A tryptophan on a beta strand lay at the heart of the site where a nanobody was modelled against its target, a DUF2155 domain-containing protein from Rhodobacterales. All structures and binding effects described here were computed, and none was measured in an experiment.

Target: MIKFLSALVLTTVFALPSFAQQKASSGTGAELRVLDKVSGQSSNYDLMSGSSMQLGQLTISLRSCRFPEGAPANDAFAYIDVTETQTAQPIFGGWMIASSPALNAMEHSRYDVWVLRCKTS

Starting nanobody: EVQLVESGGGVVQPGRSLRLSCAASGFFFEIFSMSWVRQAPGKGLEWIGDISFDGITNYNPSLKSLVTISRDDSTNTLYLQMNSLRAEDTAIYYCAKGGGTKYGGFDLWGKGTLVTVSS

In silico complex, binder last:
């Protein structure tokens, strides 16, 4: 068994808490992709954090975009609110995840919207 | 590995306070809402409260004056402070992770920690 290097190995194990596995950092905005299922067209949009855009009769708002610290190309987490513009009726609210776009997908008959990456500049 | 591990349970006298911890690993803790739920012997699940990614808390109205939920994103830890414990607070206490949307339920549960309030 554990008759090995008692102090060194154990000290290394106990130091693990200082290496939190998956912390995130904030970007300045997000690049979103939209599919218009009626026309079949897809388009990319850049949206700054705190800003909104119109998509047909929807308003899409980006609160923040977070990405894995030191690895912005690996994933992106965008907090998105989507409302119907005229009524403010909520359509979607929460974090969209770039690596797993189906997990928190917006349900809408015309548009699919998802995050591609956070903007960092 | 993605997991939640509760700790801090045990036997405690009525009237005392107790703080439970829930250590999270394997996922980006800071973006998810986190919740505490308990189950007393022979009873169903009782929601205690939750805390959103931005620190906003919601509590079961019947427990609001007795509990406080907090989170420390730098250590990936969720806390439940319970005060003025009573025999009816005897339960297994679970932490649970939300899925990241306003409309979803819980997608991961811990194994629970037992709190026994007895003289």
């Amino acid at each position: 068994m554990i008759k090995f290097l008692s102090a060194l190995v154990l000290t290394t194990v106990f130091a693990l808490p200082s290496f939190a596995q998956q912390k995130a950092s904030s970007g300045t905005g997000a690049e979103l992709r939209v599919l218009d299922k009626v026309s079949g067209q897809s388009s990319n949009y850049d949206l700054m954090s705190g800003s909104s855009m119109q998509l047909g009769q929807l308003t899409i708002s980006l609160r923040s975009c977070r990405f894995p610290e030191g690895a912005p190309a690996n994933d992106a987490f965008a907090y998105i609110d989507v409302t119907e513009t005229q009524t403010a009726q909520p359509i979607f609210g929460g974090w969209m995840i770039a690596s797993s776009p189906a997990l928190n997908a917006m349900e809408h008959s015309r548009y699919d919207v998802w995050v591609l990456r956070c903007k960092t500049s | 590995e993605v997991q939640l591990v509760e700790s801090g349970g045990g036997v405690v006298q009525p009237g005392r306070s107790l703080r439970l911890s829930c250590a999270a690993s394997g996922f980006f803790f800071e973006i998810f809402s986190m919740s505490w739920v308990r189950q007393a012997p022979g009873k169903g699940l009782e929601w205690i409260g939750d805390i959103s990614f931005d620190g906003i808390t919601n509590y079961n109205p019947s427990l609001k004056s007795l509990v406080t939920i907090s989170r420390d994103d730098s250590t990936n830890t969720l806390y439940l402070q319970m005060n003025s414990l009573r025999a009816e607070d005897t339960a297994i206490y679970y932490c649970a992770k939300g899925g990241g949307t306003k409309y979803g339920g819980f997608d991961l549960w811990g194994k629970g920690t037992l709190v026994t309030v007895s003289s």

Numbering runs sequentially along each chain and follows no antibody scheme. That tryptophan, target Trp95, met all three binding loops: Ile31 in CDR1, Phe53 in CDR2 and the backbone of Gly100 in CDR3. Around it, binder Glu30, Asp54 and Lys102 formed salt bridges with target Arg66, Arg63 and Asp81, respectively. Each mutant was compared with the baseline, the best design up to that point, beginning with this nanobody.

## Mutant 1: Phe28Thr and Glu30Tyr

Phe28Thr with Glu30Tyr underperformed in silico. Phe28 had rested against target Gln22, Pro68 and Phe77, while Glu30 had paired with Arg66. The mutant gave up both a ring and a charge and could not be placed reliably, so either replacement might have been responsible.

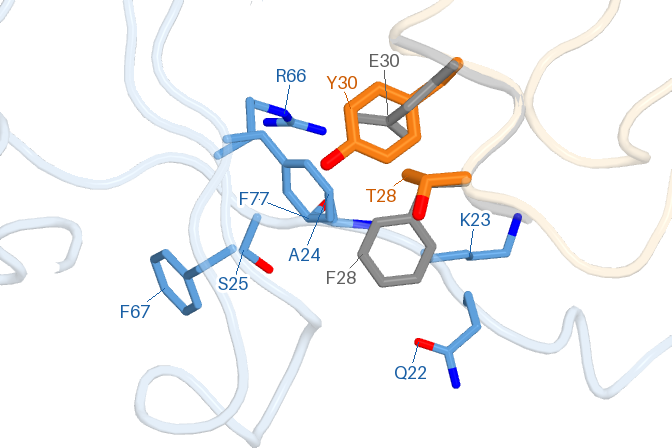
Phe28Thr and Glu30Tyr are overlaid on the baseline pose, with old side chains gray, new ones orange and target residues, including Gln22, Arg66 and Phe77, blue. These views use one predicted model apiece and draw its polar contacts as dashes; a bond that most other predictions lack is treated as absent in the text.

## Mutant 2: Phe28Gln

The predicted effect of Phe28Gln was negative. No dependable binding geometry emerged, but a flexible, polar amide was probably a poor substitute for a flat ring against target Pro68 and Phe77.

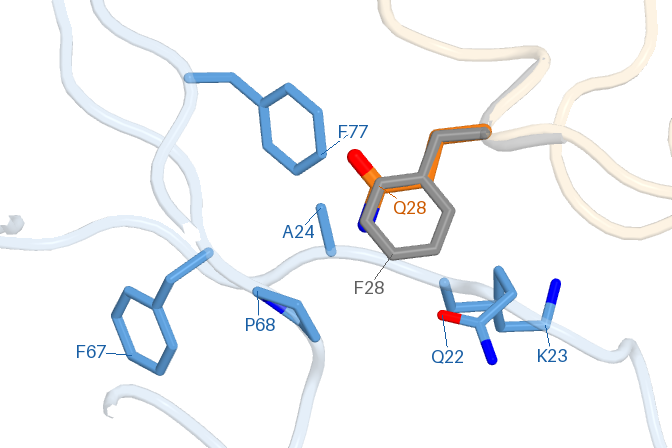
Phe28Gln is overlaid on the baseline pose near target Gln22, Pro68 and Phe77.

## Mutant 3: Phe53Met

Phe53Met was inferior by the score. The phenylalanine had lain against target Arg63, Tyr79 and Trp95, and the methionine's contacts were uncertain. Since methionine is also hydrophobic, the result suggested that this aromatic patch favored a ring's shape and rigidity as well.

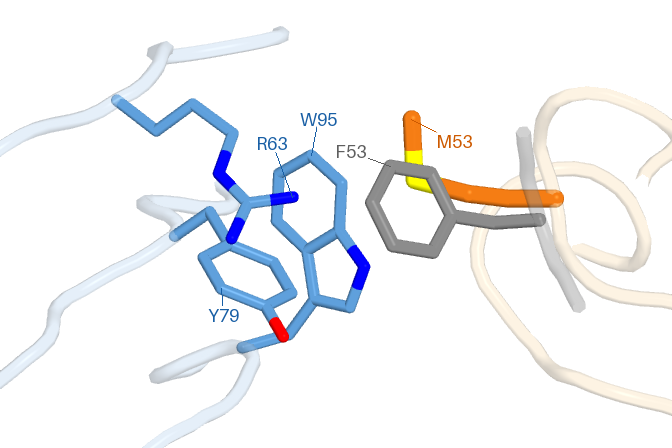
Phe53Met is shown with target Arg63, Tyr79 and Trp95.

## Mutant 4: Phe28Ser

With Phe28Ser, the nanobody was predicted to bind more weakly. Its placement was unresolved, though tiny serine could hardly have covered the surface that phenylalanine had occupied across target Gln22, Pro68 and Phe77.

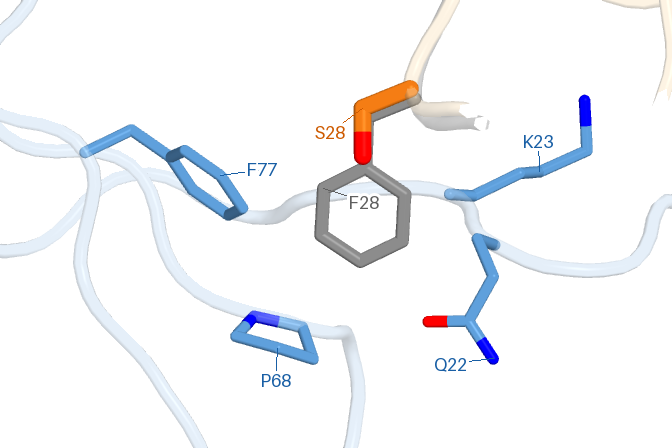
Phe28Ser is overlaid on the baseline pose beside target Gln22, Lys23, Pro68 and Phe77.

## Mutant 5: Gly100Tyr

Gly100Tyr left the score essentially unchanged and was not kept. Tyrosine preserved the backbone hydrogen bond to target Trp95 and added packing against Phe77, Trp95, Ile97, Leu103 and Asn104. Binder Phe28 also reached target Lys23, and binder Ile31 reached Arg66.

However, binder Gly99 lost its hydrogen bond to target Asn104, and binder Thr101 lost its packing against Phe92 and Asn104. Making room for the bulky ring may have cost about as much as it gained.

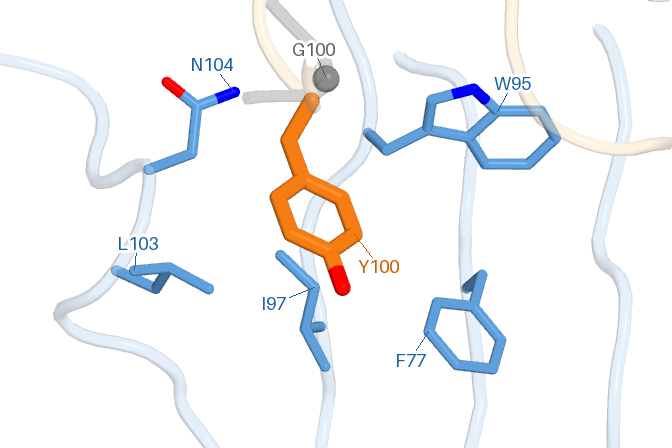
Gly100Tyr is shown among target Phe77, Trp95, Ile97, Leu103 and Asn104.

## Mutant 6: Lys102Tyr

Lys102Tyr had a negative predicted effect. Lysine had stretched along target Tyr79 and Gly93, bonded backbone to backbone with Gly93, and formed a salt bridge with Asp81. The new complex was uncertain, but neutral tyrosine cannot supply that charge pair, a likely reason for the decline.

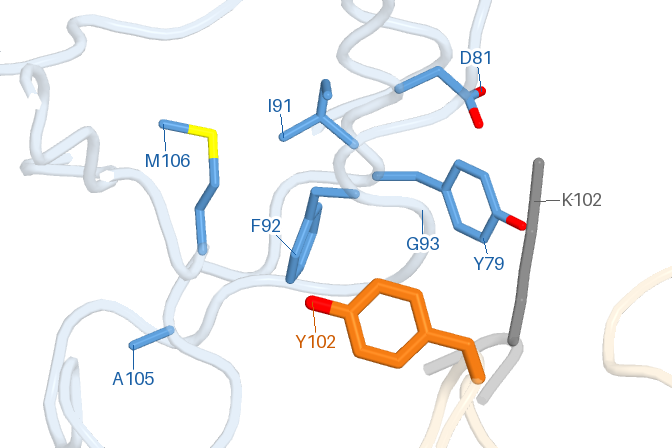
Lys102Tyr is overlaid on the baseline pose near target Tyr79, Asp81 and Gly93.

## Mutant 7: Phe28Tyr and Thr101Ser

Together, Phe28Tyr and Thr101Ser outperformed the baseline in silico, and both were carried forward. Tyr28 retained the contacts with target Gln22, Pro68 and Phe77 and added Lys23, while binder Ile31 gained Arg66. Thr101 had leaned on target Phe92 and Asn104, whereas serine only grazed Gly93, Gly94 and Asn104. The wider reach of tyrosine offered a plausible explanation, but neither replacement was tested alone.

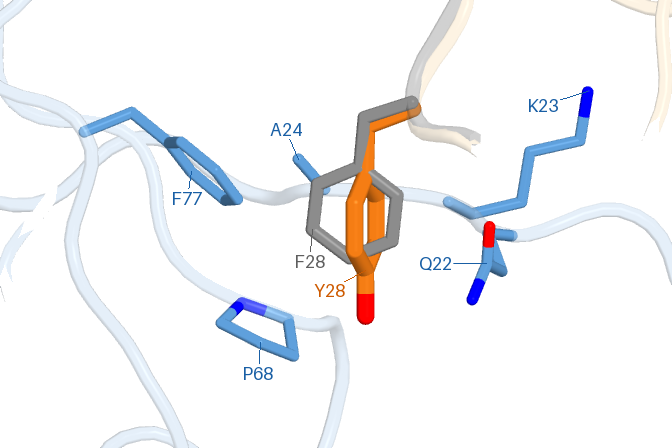
Phe28Tyr is shown with target Gln22, Lys23, Ala24, Pro68 and Phe77.

## Mutant 8: Tyr28Thr

By the score, Tyr28Thr was far inferior to the new baseline. Tyrosine had spanned target Gln22, Lys23, Pro68 and Phe77. Although the mutant yielded no trustworthy structure, short, branched threonine presumably could not bridge the same distance.

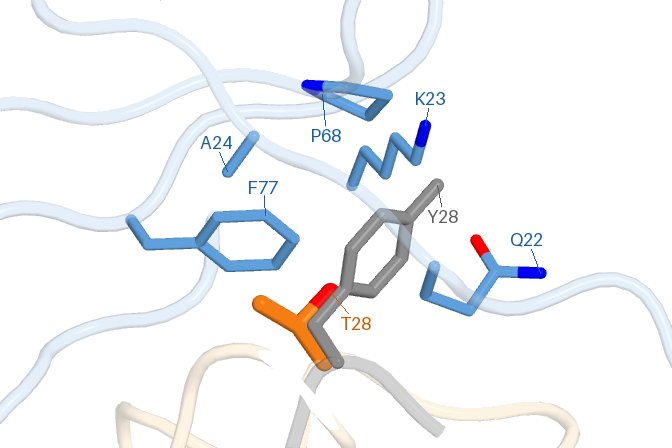
Tyr28Thr appears beside target Gln22, Lys23, Ala24, Pro68 and Phe77.

## Mutant 9: Tyr103Leu

Weaker binding was predicted for Tyr103Leu. The binder's tyrosine had only brushed target Pro90, Phe92 and Gly93, and leucine's position could not be established. Such light contacts did not readily explain the loss.

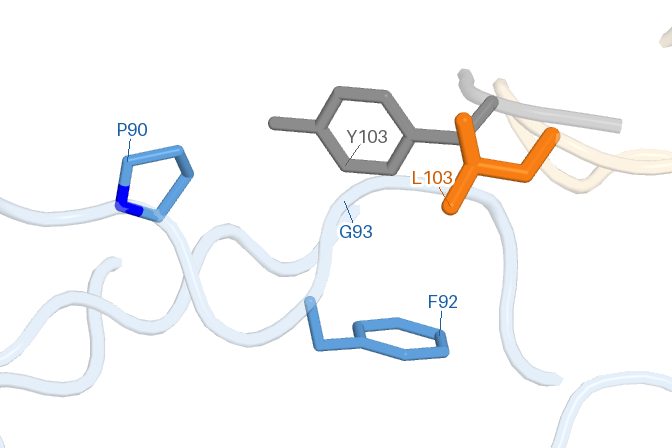
Tyr103Leu is shown near target Pro90, Phe92 and Gly93.

## Mutant 10: Tyr28Gln and Tyr103Gly

Combining Tyr28Gln with Tyr103Gly had a strongly negative predicted effect. One ring had covered the target patch around Pro68 and Phe77, and the other had skimmed Phe92. With both gone, the nanobody found no convincing fit. Lost packing and a floppier CDR3 could each have contributed.

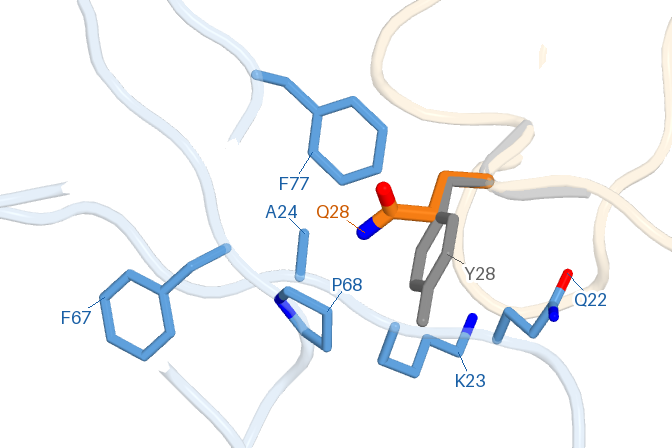
Tyr28Gln is overlaid on the baseline pose near target Gln22, Lys23, Pro68 and Phe77.

## Mutant 11: Ile31Val and Lys102Arg

The mutant carrying Ile31Val and Lys102Arg underperformed badly in silico. Ile31 had touched target Arg66, Phe77 and Trp95, and Lys102 had paired with Asp81. Valine is one carbon smaller than isoleucine, while arginine keeps lysine's charge on a broader tip. The new contacts were unclear, and this pair alone could not show which change mattered.

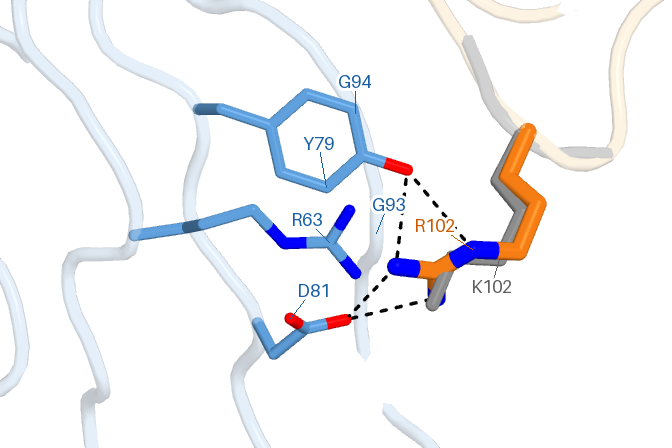
Lys102Arg is shown with target Arg63, Tyr79, Asp81 and Gly93.

## Mutant 12: Ile31Val

On its own, Ile31Val was predicted to bind much more weakly. It was therefore enough to cause a large drop, leaving the effect of Lys102Arg unknown. No reliable arrangement was obtained, but valine may have been too short to fill the space among target Arg66, Phe77 and Trp95.

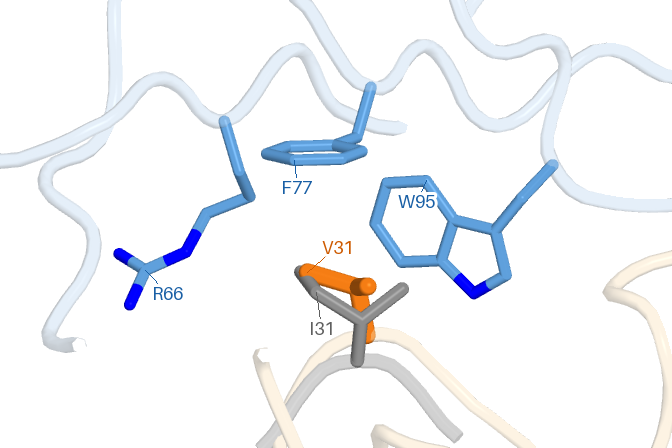
Ile31Val appears with target Arg66, Phe77 and Trp95.

## Mutant 13: Gly100Leu

Gly100Leu was far superior by the score and joined the baseline. Leucine kept the backbone hydrogen bond to target Trp95 and settled against Trp95, Ile97, Leu103 and Asn104, a largely hydrophobic surface that glycine had no side chain to cover. Unlike tyrosine, it seemed to be a comfortable size for the space.

Elsewhere, binder Glu30 gained a hydrogen bond to the target's Ala24 backbone, binder Asn76 gained one to Lys23, and binder Phe53 reached Ser64. In exchange, binder Tyr28, Ile31 and Gly99 lost their respective contacts with target Pro68, Arg66 and Asn104.

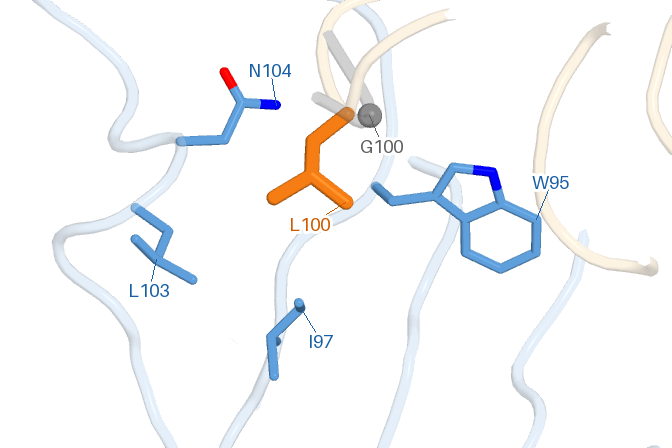
Gly100Leu is shown among target Trp95, Ile97, Leu103 and Asn104.

## Mutant 14: Leu100Lys

For Leu100Lys, the predicted effect was sharply negative. Leucine had nestled against target Trp95, Ile97 and Leu103, whereas the lysine mutant could not be positioned with any certainty. Burying a charge among nonpolar groups is costly, which probably accounted for the difference.

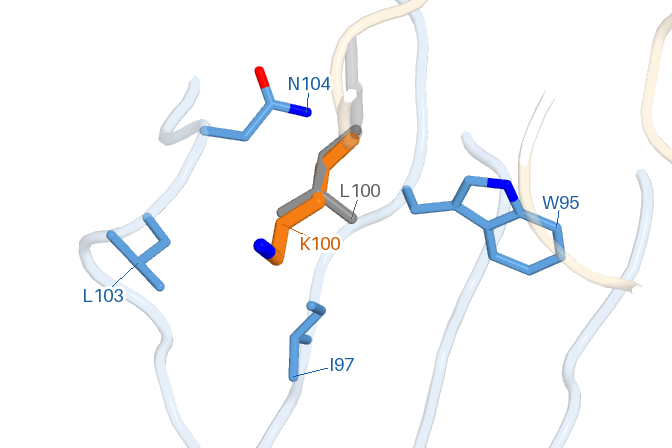
Leu100Lys appears with target Trp95, Ile97, Leu103 and Asn104.

## Mutant 15: Ser101Arg

Ser101Arg underperformed the baseline in silico. Where serine had made only glancing contact, arginine hydrogen-bonded to target Asn104 and the backbone of Ala105. Binder Tyr28 regained target Pro68, but binder Phe27 lost its backbone hydrogen bond to Gln22. The added bonds may not have repaid the cost of immobilizing a long, charged side chain and stripping away its water.

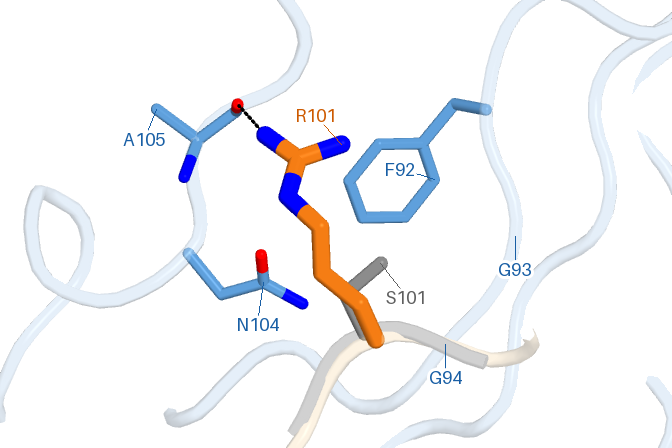
Ser101Arg is shown near target Phe92, Asn104 and Ala105.

## Mutant 16: Ile31Leu

The Ile31Leu mutant was predicted to bind more tightly and became the baseline. Leucine maintained the packing against target Phe77 and Trp95 and the backbone hydrogen bond to Trp95, and it restored contact with Arg66. Leucine has the same atoms as isoleucine but branches farther from the backbone, which may have put its bulk where valine fell short.

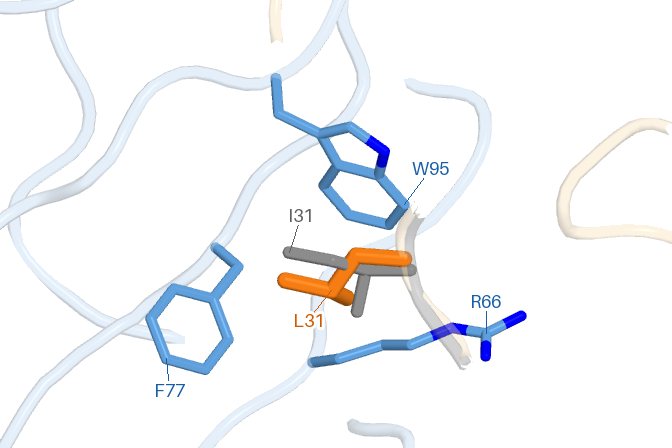
Ile31Leu is shown with target Arg66, Phe77 and Trp95.

## Mutant 17: Leu100Gln

Leu100Gln proved inferior by the score. Glutamine held on to the backbone bond with target Trp95, added another hydrogen bond to that residue's backbone, and lay against Trp95, Ile97 and Asn104. It lost contact with target Leu103, however. Nonpolar coverage was apparently worth more here than an extra polar bond.

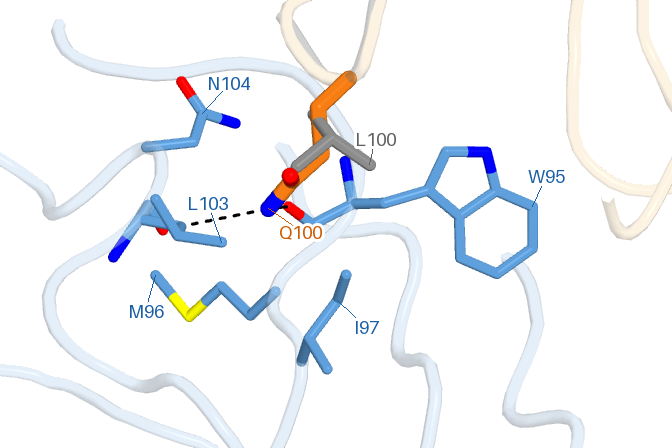
Leu100Gln appears among target Trp95, Ile97, Leu103 and Asn104.

## Mutant 18: Leu31Glu and Tyr103Thr

Much weaker binding was predicted when Leu31Glu accompanied Tyr103Thr. Leu31 had sat against target Arg66, Phe77 and Trp95, and binder Tyr103 by now rested on Phe92. The mutant's geometry remained doubtful. A carboxylate beside two aromatic rings may have been unfavorable despite the nearby arginine, but its effect could not be separated from the loss of tyrosine.

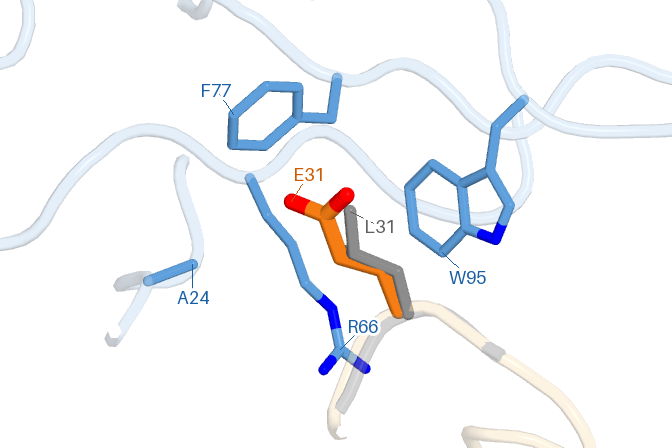
Leu31Glu is overlaid on the baseline pose near target Ala24, Arg66, Phe77 and Trp95.

## Mutant 19: Leu100Gly

In silico, Leu100Gly underperformed by a wide margin. The backbone bond to target Trp95 survived, but packing against Ile97, Leu103 and Asn104 disappeared, and binder Phe53 lost target Ser64. Binder Tyr28 and Gly99 recovered their contacts with target Pro68 and Asn104 without making up the difference, which supported a central role for the leucine side chain.

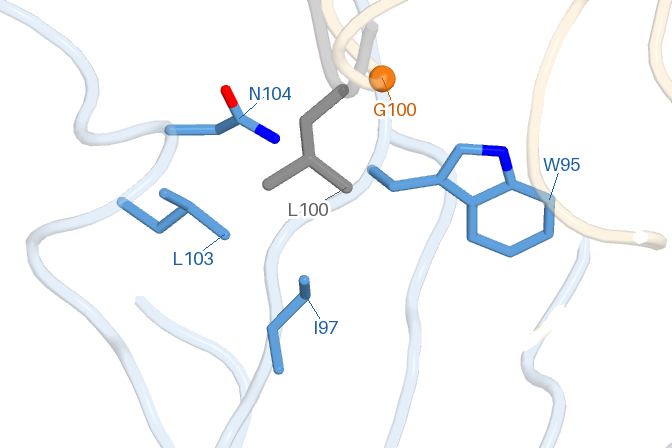
Leu100Gly is shown with target Trp95, Ile97, Leu103 and Asn104.

## What the target favored

The best design overall was mutant 16, which carried Phe28Tyr, Ile31Leu, Gly100Leu and Thr101Ser. It was far superior to the starting nanobody by the score, and its interface was modelled with confidence.

Final nanobody: EVQLVESGGGVVQPGRSLRLSCAASGFYFELFSMSWVRQAPGKGLEWIGDISFDGITNYNPSLKSLVTISRDDSTNTLYLQMNSLRAEDTAIYYCAKGGLSKYGGFDLWGKGTLVTVSS

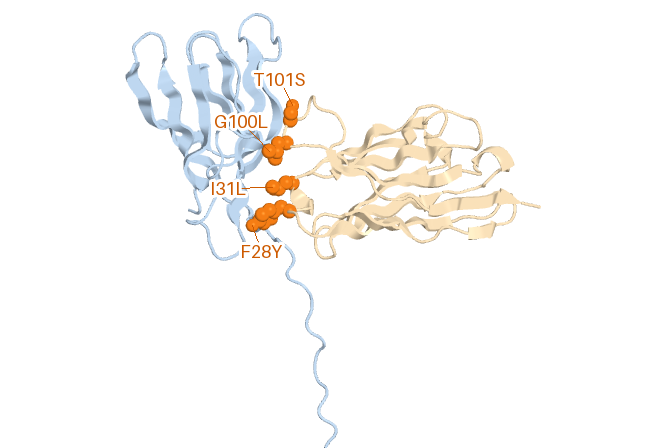
The whole final complex is shown with the target pale blue, the binder pale orange and side chains that differ from the start as orange spheres.

The predictions favored well-fitted hydrophobic side chains around target Trp95 and Phe77. Leucine did best at binder position 100, against target Ile97 and Leu103, and at position 31, among target Arg66, Phe77 and Trp95. Aromatic rings were preferred at binder positions 28 and 53 and, for less obvious reasons, at 103. Around this core, the best model retained backbone hydrogen bonds to target Gly93 and Trp95, along with salt bridges from binder Lys102, Glu30 and Asp54, although the two acids were never tested individually.

The predictions argued against trading the ring at binder position 28 for a small or flexible polar group, shortening position 31 to valine, placing arginine at 101 or exchanging Lys102 for tyrosine. At position 100, glycine, lysine and glutamine all fell short of leucine, and tyrosine did no better than glycine. On this target, the models rewarded a close nonpolar fit more consistently than additional hydrogen bonds.